The binder covered a mixed surface on a DUF5615 domain-containing protein from Methanomicrobiales. Charged side chains lined a helix on one side, while the neighboring loops offered nonpolar patches rich in proline, along with exposed backbone.

Target sequence: MKFLADENVPASVVRMLENAGVHIRSIGADTPGISDRDVMKYALEEERIILTFDKDFGELAIKDTICPVPGVILLRLPGMKPDQLAGFITQILTSRDDWDGHFSVIEKERIRMRPLPPP

The starting design was a 65-residue minibinder that laid two helices against this surface.

Starting sequence: NKEEKEEEIKTMKEMIILQGKYVIRKAERNPGNPKLIQEYLNRFKQRVELYLEGIKKLEEELEKQ

A model of the two together, with the target as the first chain:
Amino acid sequence: MKFLADENVPASVVRMLENAGVHIRSIGADTPGISDRDVMKYALEEERIILTFDKDFGELAIKDTICPVPGVILLRLPGMKPDQLAGFITQILTSRDDWDGHFSVIEKERIRMRPLPPP
Amino acid sequence: NKEEKEEEIKTMKEMIILQGKYVIRKAERNPGNPKLIQEYLNRFKQRVELYLEGIKKLEEELEKQ
């Protein structure tokens, strides 16, 4: 399963996820300064689940009728250091294979998921 | 403004291509699931109609400028 981190996910966290075997690409490293819609286009073209800390971007990705996406994971993990964050995210992302087609909210104590309409 | 309208037209044209490719890939990976394929095709048809209508409106607005 492939992921696309938006620019708000720290580069150090993305690198730690990659080193842990997560198939993930960072927009911030590859194409800095791109628009939210361009991120969504890349996600669809590359068939990647978007990984973001940005609530407003996550809501846009659900509601935008122009640029549908394969899936979104919104991270709500305040106060975690990069090492803790990478370890926690790695465990969660690798524990399931049903991220595609969903808007998912990951919190410290729960995961909430709802289906998206297909792209 | 004119630049924003031109960018929106470009985006809608790109999305027709990207969604078409996505639907084709879903069909190729799920040959035994015609209900799933039909769902993706129906959504794609609806979106193409919306994109083409939006493009037409924006092109008409640009011609009047």

All structures and binding effects described here were computed, not measured in experiments. Each variant was built on the current lead, the best design up to that point, and compared with it. Every swap was made in the binder.

## Variant 1: positions 19, 29 and 33

The swaps were glutamine 19 to alanine, arginine 29 to lysine and asparagine 33 to aspartate. In the first helix, Gln19 had rested on target Pro68 and Arg29 had formed a salt bridge with target Glu47; Asn33, in a loop, had no steady partner.

The variant was a poorer predicted binder and was dropped. Its placement on the target was uncertain, so contacts could not explain the loss.

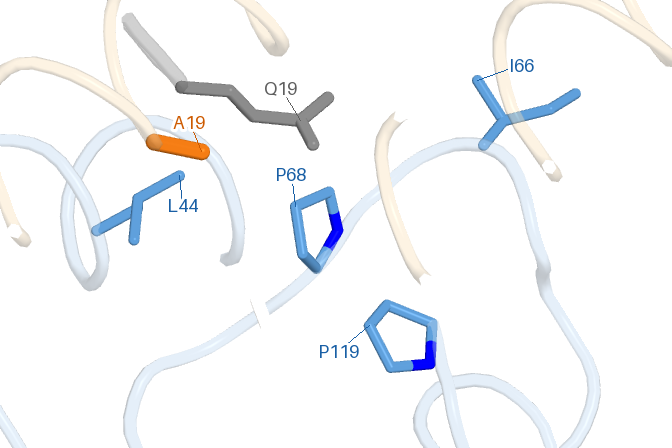
Glutamine 19 to alanine near target Pro68, with the old side chain gray, the new one orange and target residues blue. Each close-up shows one of several predicted models, with close polar atoms joined by dashes; only those that persist from model to model count as bonds in the text.

## Variant 2: positions 25 and 43

Arginine 25 to glutamate was paired with arginine 43 to lysine. Arg25 had made a salt bridge with target Glu47 and a hydrogen bond to the backbone of target Glu45. Arg43, in the second helix, had lain against target Pro118.

A far poorer predicted binder resulted, with no reliable bound arrangement. Repulsion between the new glutamate and the acidic patch was plausible, though neither swap was tested alone.

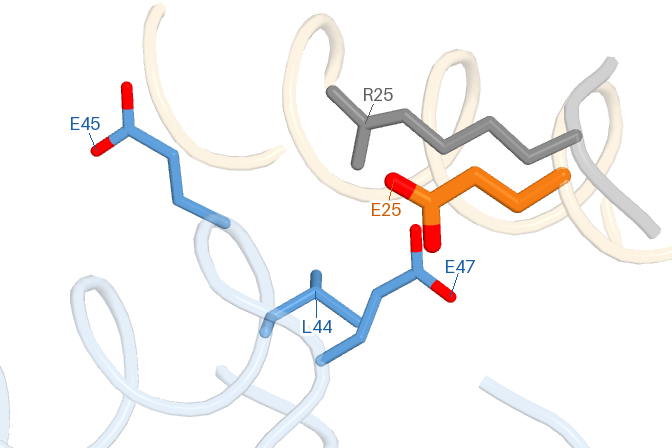
Arginine 25 to glutamate near target Glu45 and Glu47, overlaid on the earlier pose.

## Variant 3: position 15

Methionine 15 to leucine altered a first-helix residue that had nestled against target Ile66, Cys67 and Pro68.

This made a poorer predicted binder, whose contacts could not be assigned. Since both residues are nonpolar, shape probably mattered: flexible, unbranched methionine may have followed the loop more closely.

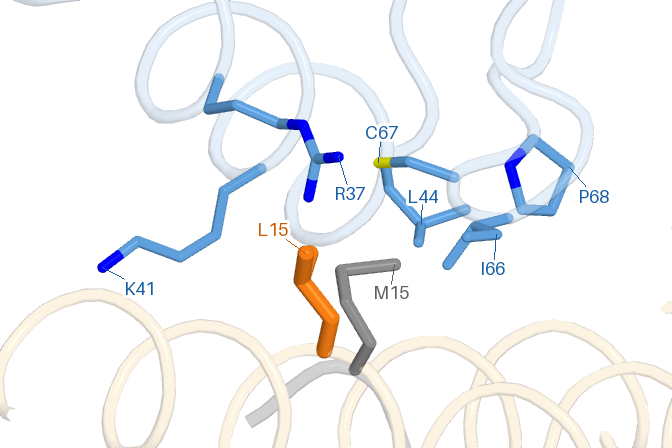
Methionine 15 to leucine beside target Ile66, Cys67 and Pro68.

## Variant 4: position 22

Tyrosine 22 to phenylalanine removed the hydroxyl from a first-helix side chain that had touched target Leu44, Glu47 and Pro119.

The variant was a far poorer predicted binder and could not be placed reliably. The hydroxyl may have suited the partly polar surroundings, although no hydrogen bond had been identified for it.

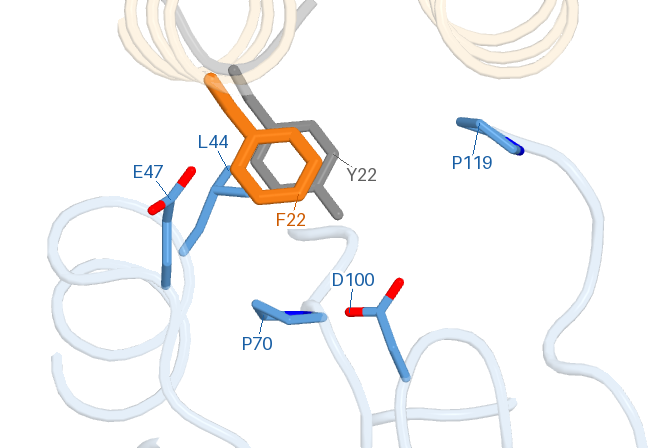
Tyrosine 22 to phenylalanine among target Leu44, Glu47 and Pro119.

## Variant 5: position 19

Glutamine 19 to glycine deleted the side chain that had leaned on target Pro68.

A better predicted binder emerged and became the current lead. Gly19 only grazed target Leu44, but binder Tyr22 gained contact with target Pro70. Glycine usually destabilizes a helix, yet here it may have allowed a closer approach. Alanine had brought no gain in variant 1, perhaps because of its methyl group or the accompanying swaps.

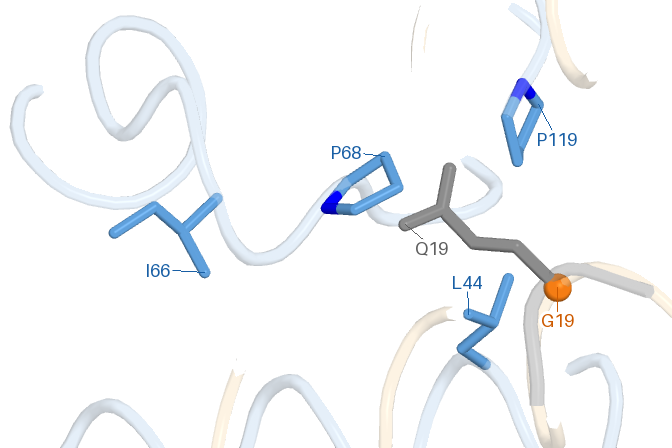
Glutamine 19 to glycine near target Leu44 and Pro68.

## Variant 6: positions 12 and 26

Methionine 12 to phenylalanine came with lysine 26 to arginine, both in the first helix. Met12 had touched target Ile66, and Lys26 had formed a salt bridge with target Asp100.

Together they gave a far poorer predicted binder, without a trustworthy complex. Nonpolar character and charge were preserved, so the shape of either replacement may have been responsible.

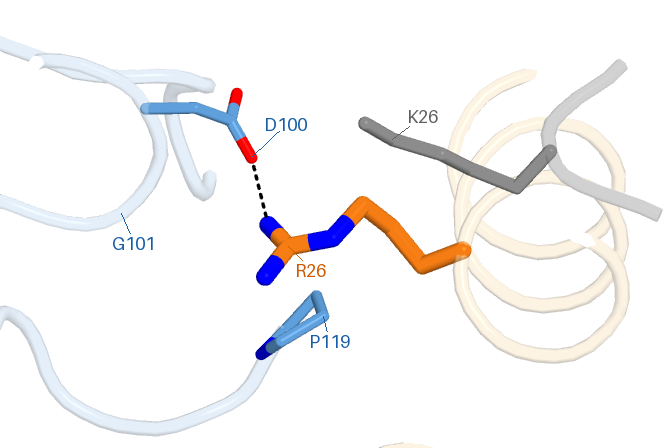
Lysine 26 to arginine near target Asp100.

## Variant 7: positions 40 and 43

The second helix received tyrosine 40 to phenylalanine and arginine 43 to methionine. In the current lead, Tyr40 had covered target Pro118 and Pro119, and Arg43 target Pro117 and Pro118.

This was a better predicted binder, and both swaps were kept. Phe40 retained tyrosine's partners, and Met43 lay on target Pro118. Binder Arg47 gained a hydrogen bond to that proline's backbone, while binder Glu8 lost contact with target Ile66. Less polar side chains probably suited the proline rings, though the credit could not be divided.

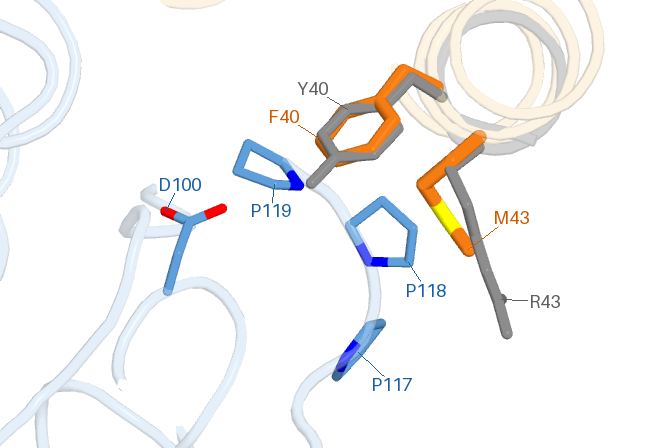
Tyrosine 40 to phenylalanine and arginine 43 to methionine beside target Pro117, Pro118 and Pro119.

## Variant 8: positions 14 and 40

Glutamate 14 to tryptophan accompanied phenylalanine 40 to aspartate. Glu14, in the first helix, had formed a salt bridge with target Lys41; Phe40 had covered target Pro118 and Pro119.

The pair produced a far poorer predicted binder of uncertain placement. Breaking the charge pair and pressing a carboxylate against nonpolar rings could each have been costly.

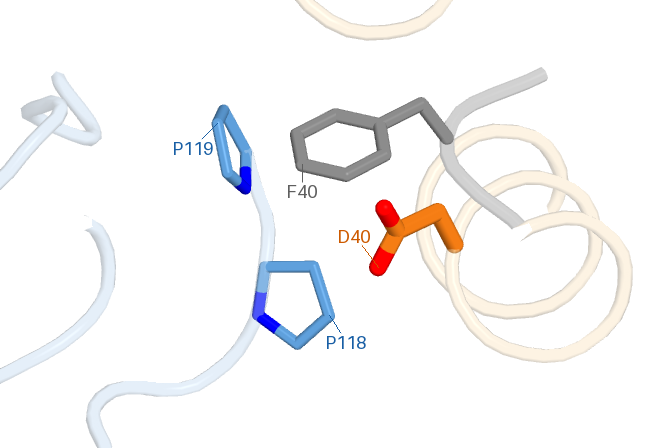
Phenylalanine 40 to aspartate beside target Pro118 and Pro119.

## Variant 9: positions 28, 40 and 53

This variant combined glutamate 28 to lysine, phenylalanine 40 to tyrosine and glutamate 53 to lysine. Only Phe40 had held steady contacts, with target Pro118 and Pro119.

It was a poorer predicted binder. Tyr40 met the same prolines and neither lysine found a partner, so the contacts offered no explanation. The restored hydroxyl or the shift in overall charge may have mattered.

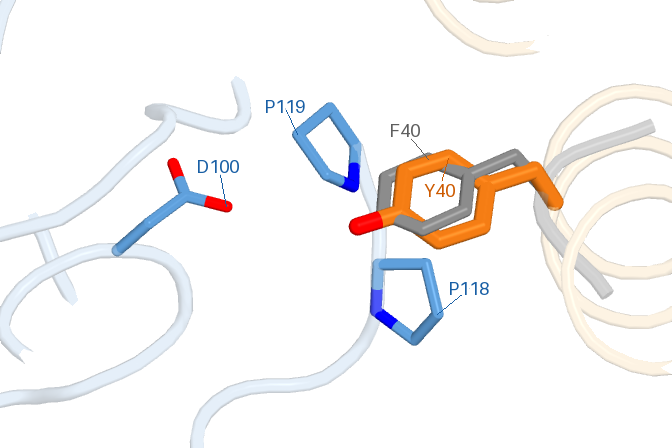
Phenylalanine 40 to tyrosine near target Pro118 and Pro119.

## Variant 10: positions 8 and 15

Glutamate 8 to glutamine joined methionine 15 to isoleucine. Glu8, early in the first helix, had formed a salt bridge with target Arg37, and Met15 had fitted against target Ile66, Cys67 and Pro68.

The outcome was a far poorer predicted binder with unresolved contacts. As with leucine, branching at position 15 may have spoiled the fit, although the swap at position 8 could have contributed.

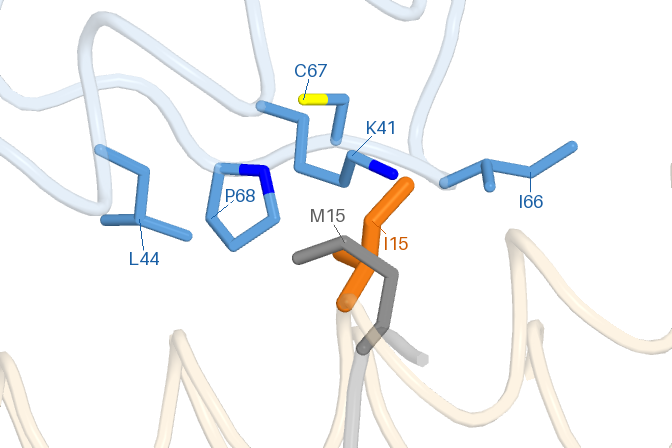
Methionine 15 to isoleucine beside target Ile66, Cys67 and Pro68.

## Variant 11: position 47

Arginine 47 to methionine changed a second-helix residue that had touched target Pro68 and Pro119 and hydrogen-bonded to the backbone of target Pro118.

That swap alone made a far poorer predicted binder, lacking a dependable bound structure. Methionine can mimic arginine's nonpolar stem, so the loss probably reflected the missing charged, hydrogen-bonding tip.

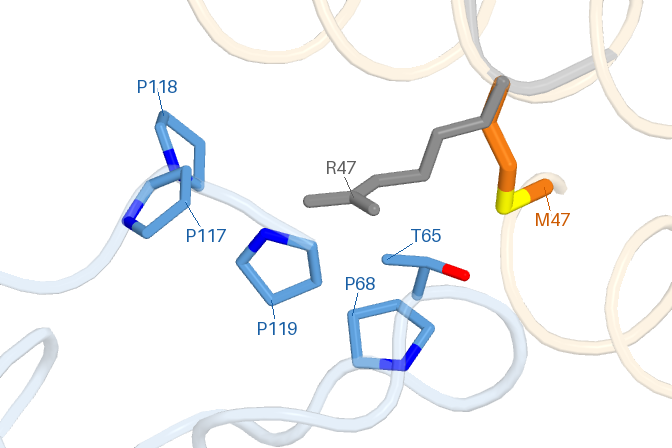
Arginine 47 to methionine near target Pro68, Pro118 and Pro119, overlaid on the earlier pose.

## Variant 12: positions 14, 25 and 47

The swaps were glutamate 14 to phenylalanine, arginine 25 to isoleucine and arginine 47 to glycine. Glu14 had paired with target Lys41, Arg25 with target Glu47 and the backbone of Leu44 and Glu45, and Arg47 with the target backbone at Pro118.

The variant was a far poorer predicted binder, with no clear position on the target. None of the new side chains could supply those polar interactions, a likely cause.

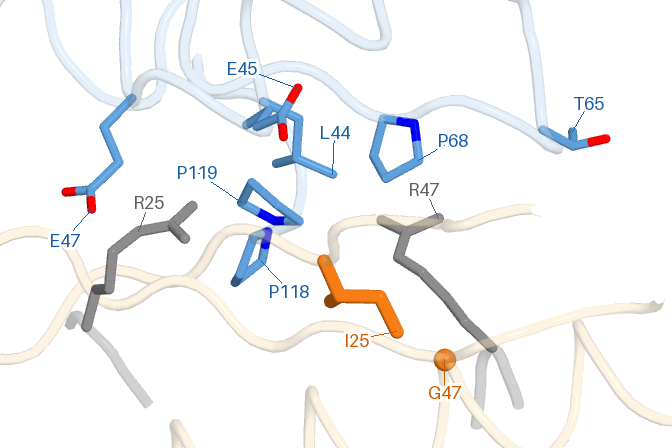
Arginine 47 to glycine and arginine 25 to isoleucine near target Pro118 and Glu47, overlaid on the earlier pose.

## Variant 13: positions 15 and 40

Methionine 15 to tryptophan was combined with phenylalanine 40 to glycine. Met15 had contacted the target loop from Ile66 to Pro68, and Phe40 target Pro118 and Pro119.

A far poorer predicted binder followed, its interface undefined. Tryptophan may have crowded one patch, while glycine may have left the other bare and loosened its helix.

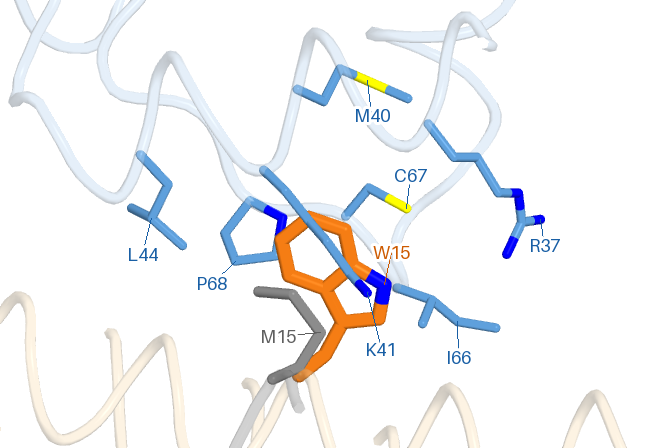
Methionine 15 to tryptophan near target Lys41, Ile66 and Cys67.

## Variant 14: positions 22 and 43

Tyrosine 22 to leucine came with methionine 43 to isoleucine. Tyr22 had sat among target Leu44, Glu47 and Pro119, and Met43 on target Pro118.

These swaps yielded a far poorer predicted binder with no settled placement. Given variant 4, losing tyrosine was a plausible cause, but isoleucine's share remained unknown.

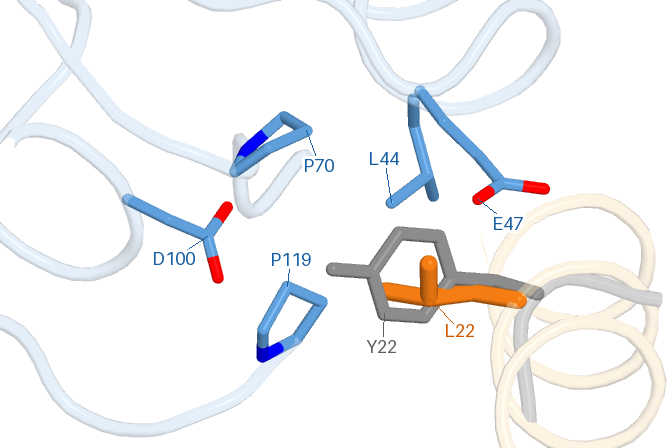
Tyrosine 22 to leucine near target Leu44, Glu47 and Pro119, overlaid on the earlier pose.

## Variant 15: positions 8, 18 and 21

The first helix received glutamate 8 to leucine, leucine 18 to isoleucine and lysine 21 to arginine. Glu8 had paired with target Arg37, Leu18 had touched target Lys41 and Glu45, and Lys21 had no steady partner.

The variant was a better predicted binder and became the current lead. Leu8 lay against target Ile66, Ile18 added target Leu44 to the earlier contacts, and Arg21 remained free. Binder Thr11 drew away from target Lys41, and binder Met15 from target Ile66. New nonpolar packing may have outweighed these losses and the missing salt bridge, though no swap was isolated.

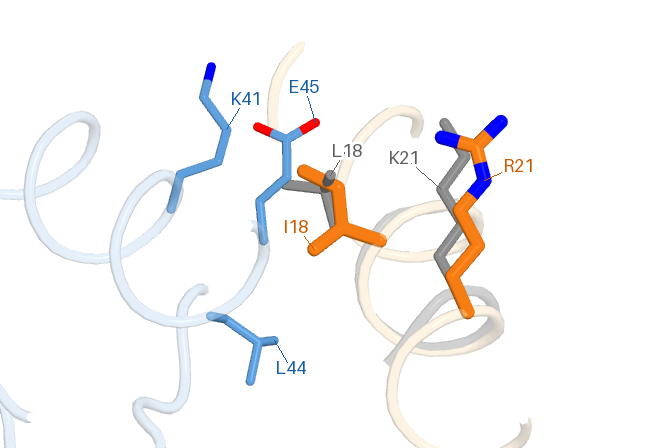
Leucine 18 to isoleucine and lysine 21 to arginine, with target Lys41, Leu44 and Glu45.

## Variant 16: positions 11 and 40

Threonine 11 to valine accompanied phenylalanine 40 to isoleucine. Thr11 had only brushed target Ile66 and Cys67, whereas Phe40 had covered target Pro118 and Pro119.

This was a far poorer predicted binder. Val11 made marginal contact with target Arg37, Ile66 and Cys67, and Ile40 scarcely reached the prolines. Binder Arg47 gained a hydrogen bond to the backbone of target Thr65. Looser packing at position 40 seemed the likelier cause, though valine could not be excluded.

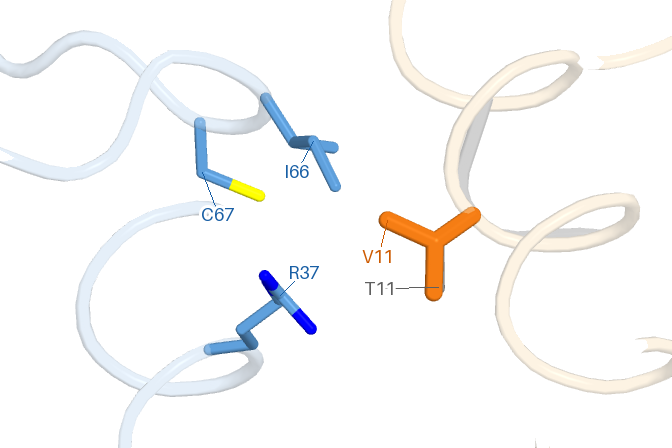
Threonine 11 to valine near target Arg37, Ile66 and Cys67.

## What the target favored

Variant 15 was the best design overall, and a far better predicted binder than the start. It carried Leu8, Ile18, Gly19, Arg21, Phe40 and Met43.

Final sequence: NKEEKEELIKTMKEMIIIGGRYVIRKAERNPGNPKLIQEFLNMFKQRVELYLEGIKKLEEELEKQ

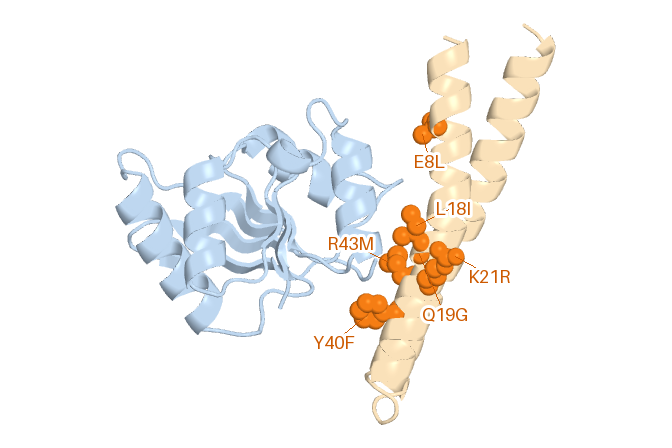
The final complex, with the target pale blue, the binder pale orange and side chains that differ from the start as orange spheres.

The predictions favored closely fitted, largely nonpolar packing. The binder's first helix set Leu8 and Met12 on target Ile66, Met15 on target Lys41 and Cys67, and Ile18 and Tyr22 around target Leu44, with Gly19 apparently making room. On the second helix, aromatic Phe40 and flexible Met43 covered the target's C-terminal prolines.

Polar contacts framed this packing. Binder Arg25 and Arg29 paired with target Glu47, Glu14 with target Lys41, and Lys26 with target Asp100, while binder Arg47 and Tyr51 hydrogen-bonded to the target backbone.

Single swaps gave the clearest guidance, favoring methionine at 15, glycine at 19, tyrosine with its hydroxyl at 22 and arginine at 47. Less directly, the predictions argued against bulk at 15, a nonaromatic residue at 40, and removing the charges at 14 and 25. Even conservative swaps called for caution, since leucine at 15 and phenylalanine at 22 each made a poorer predicted binder.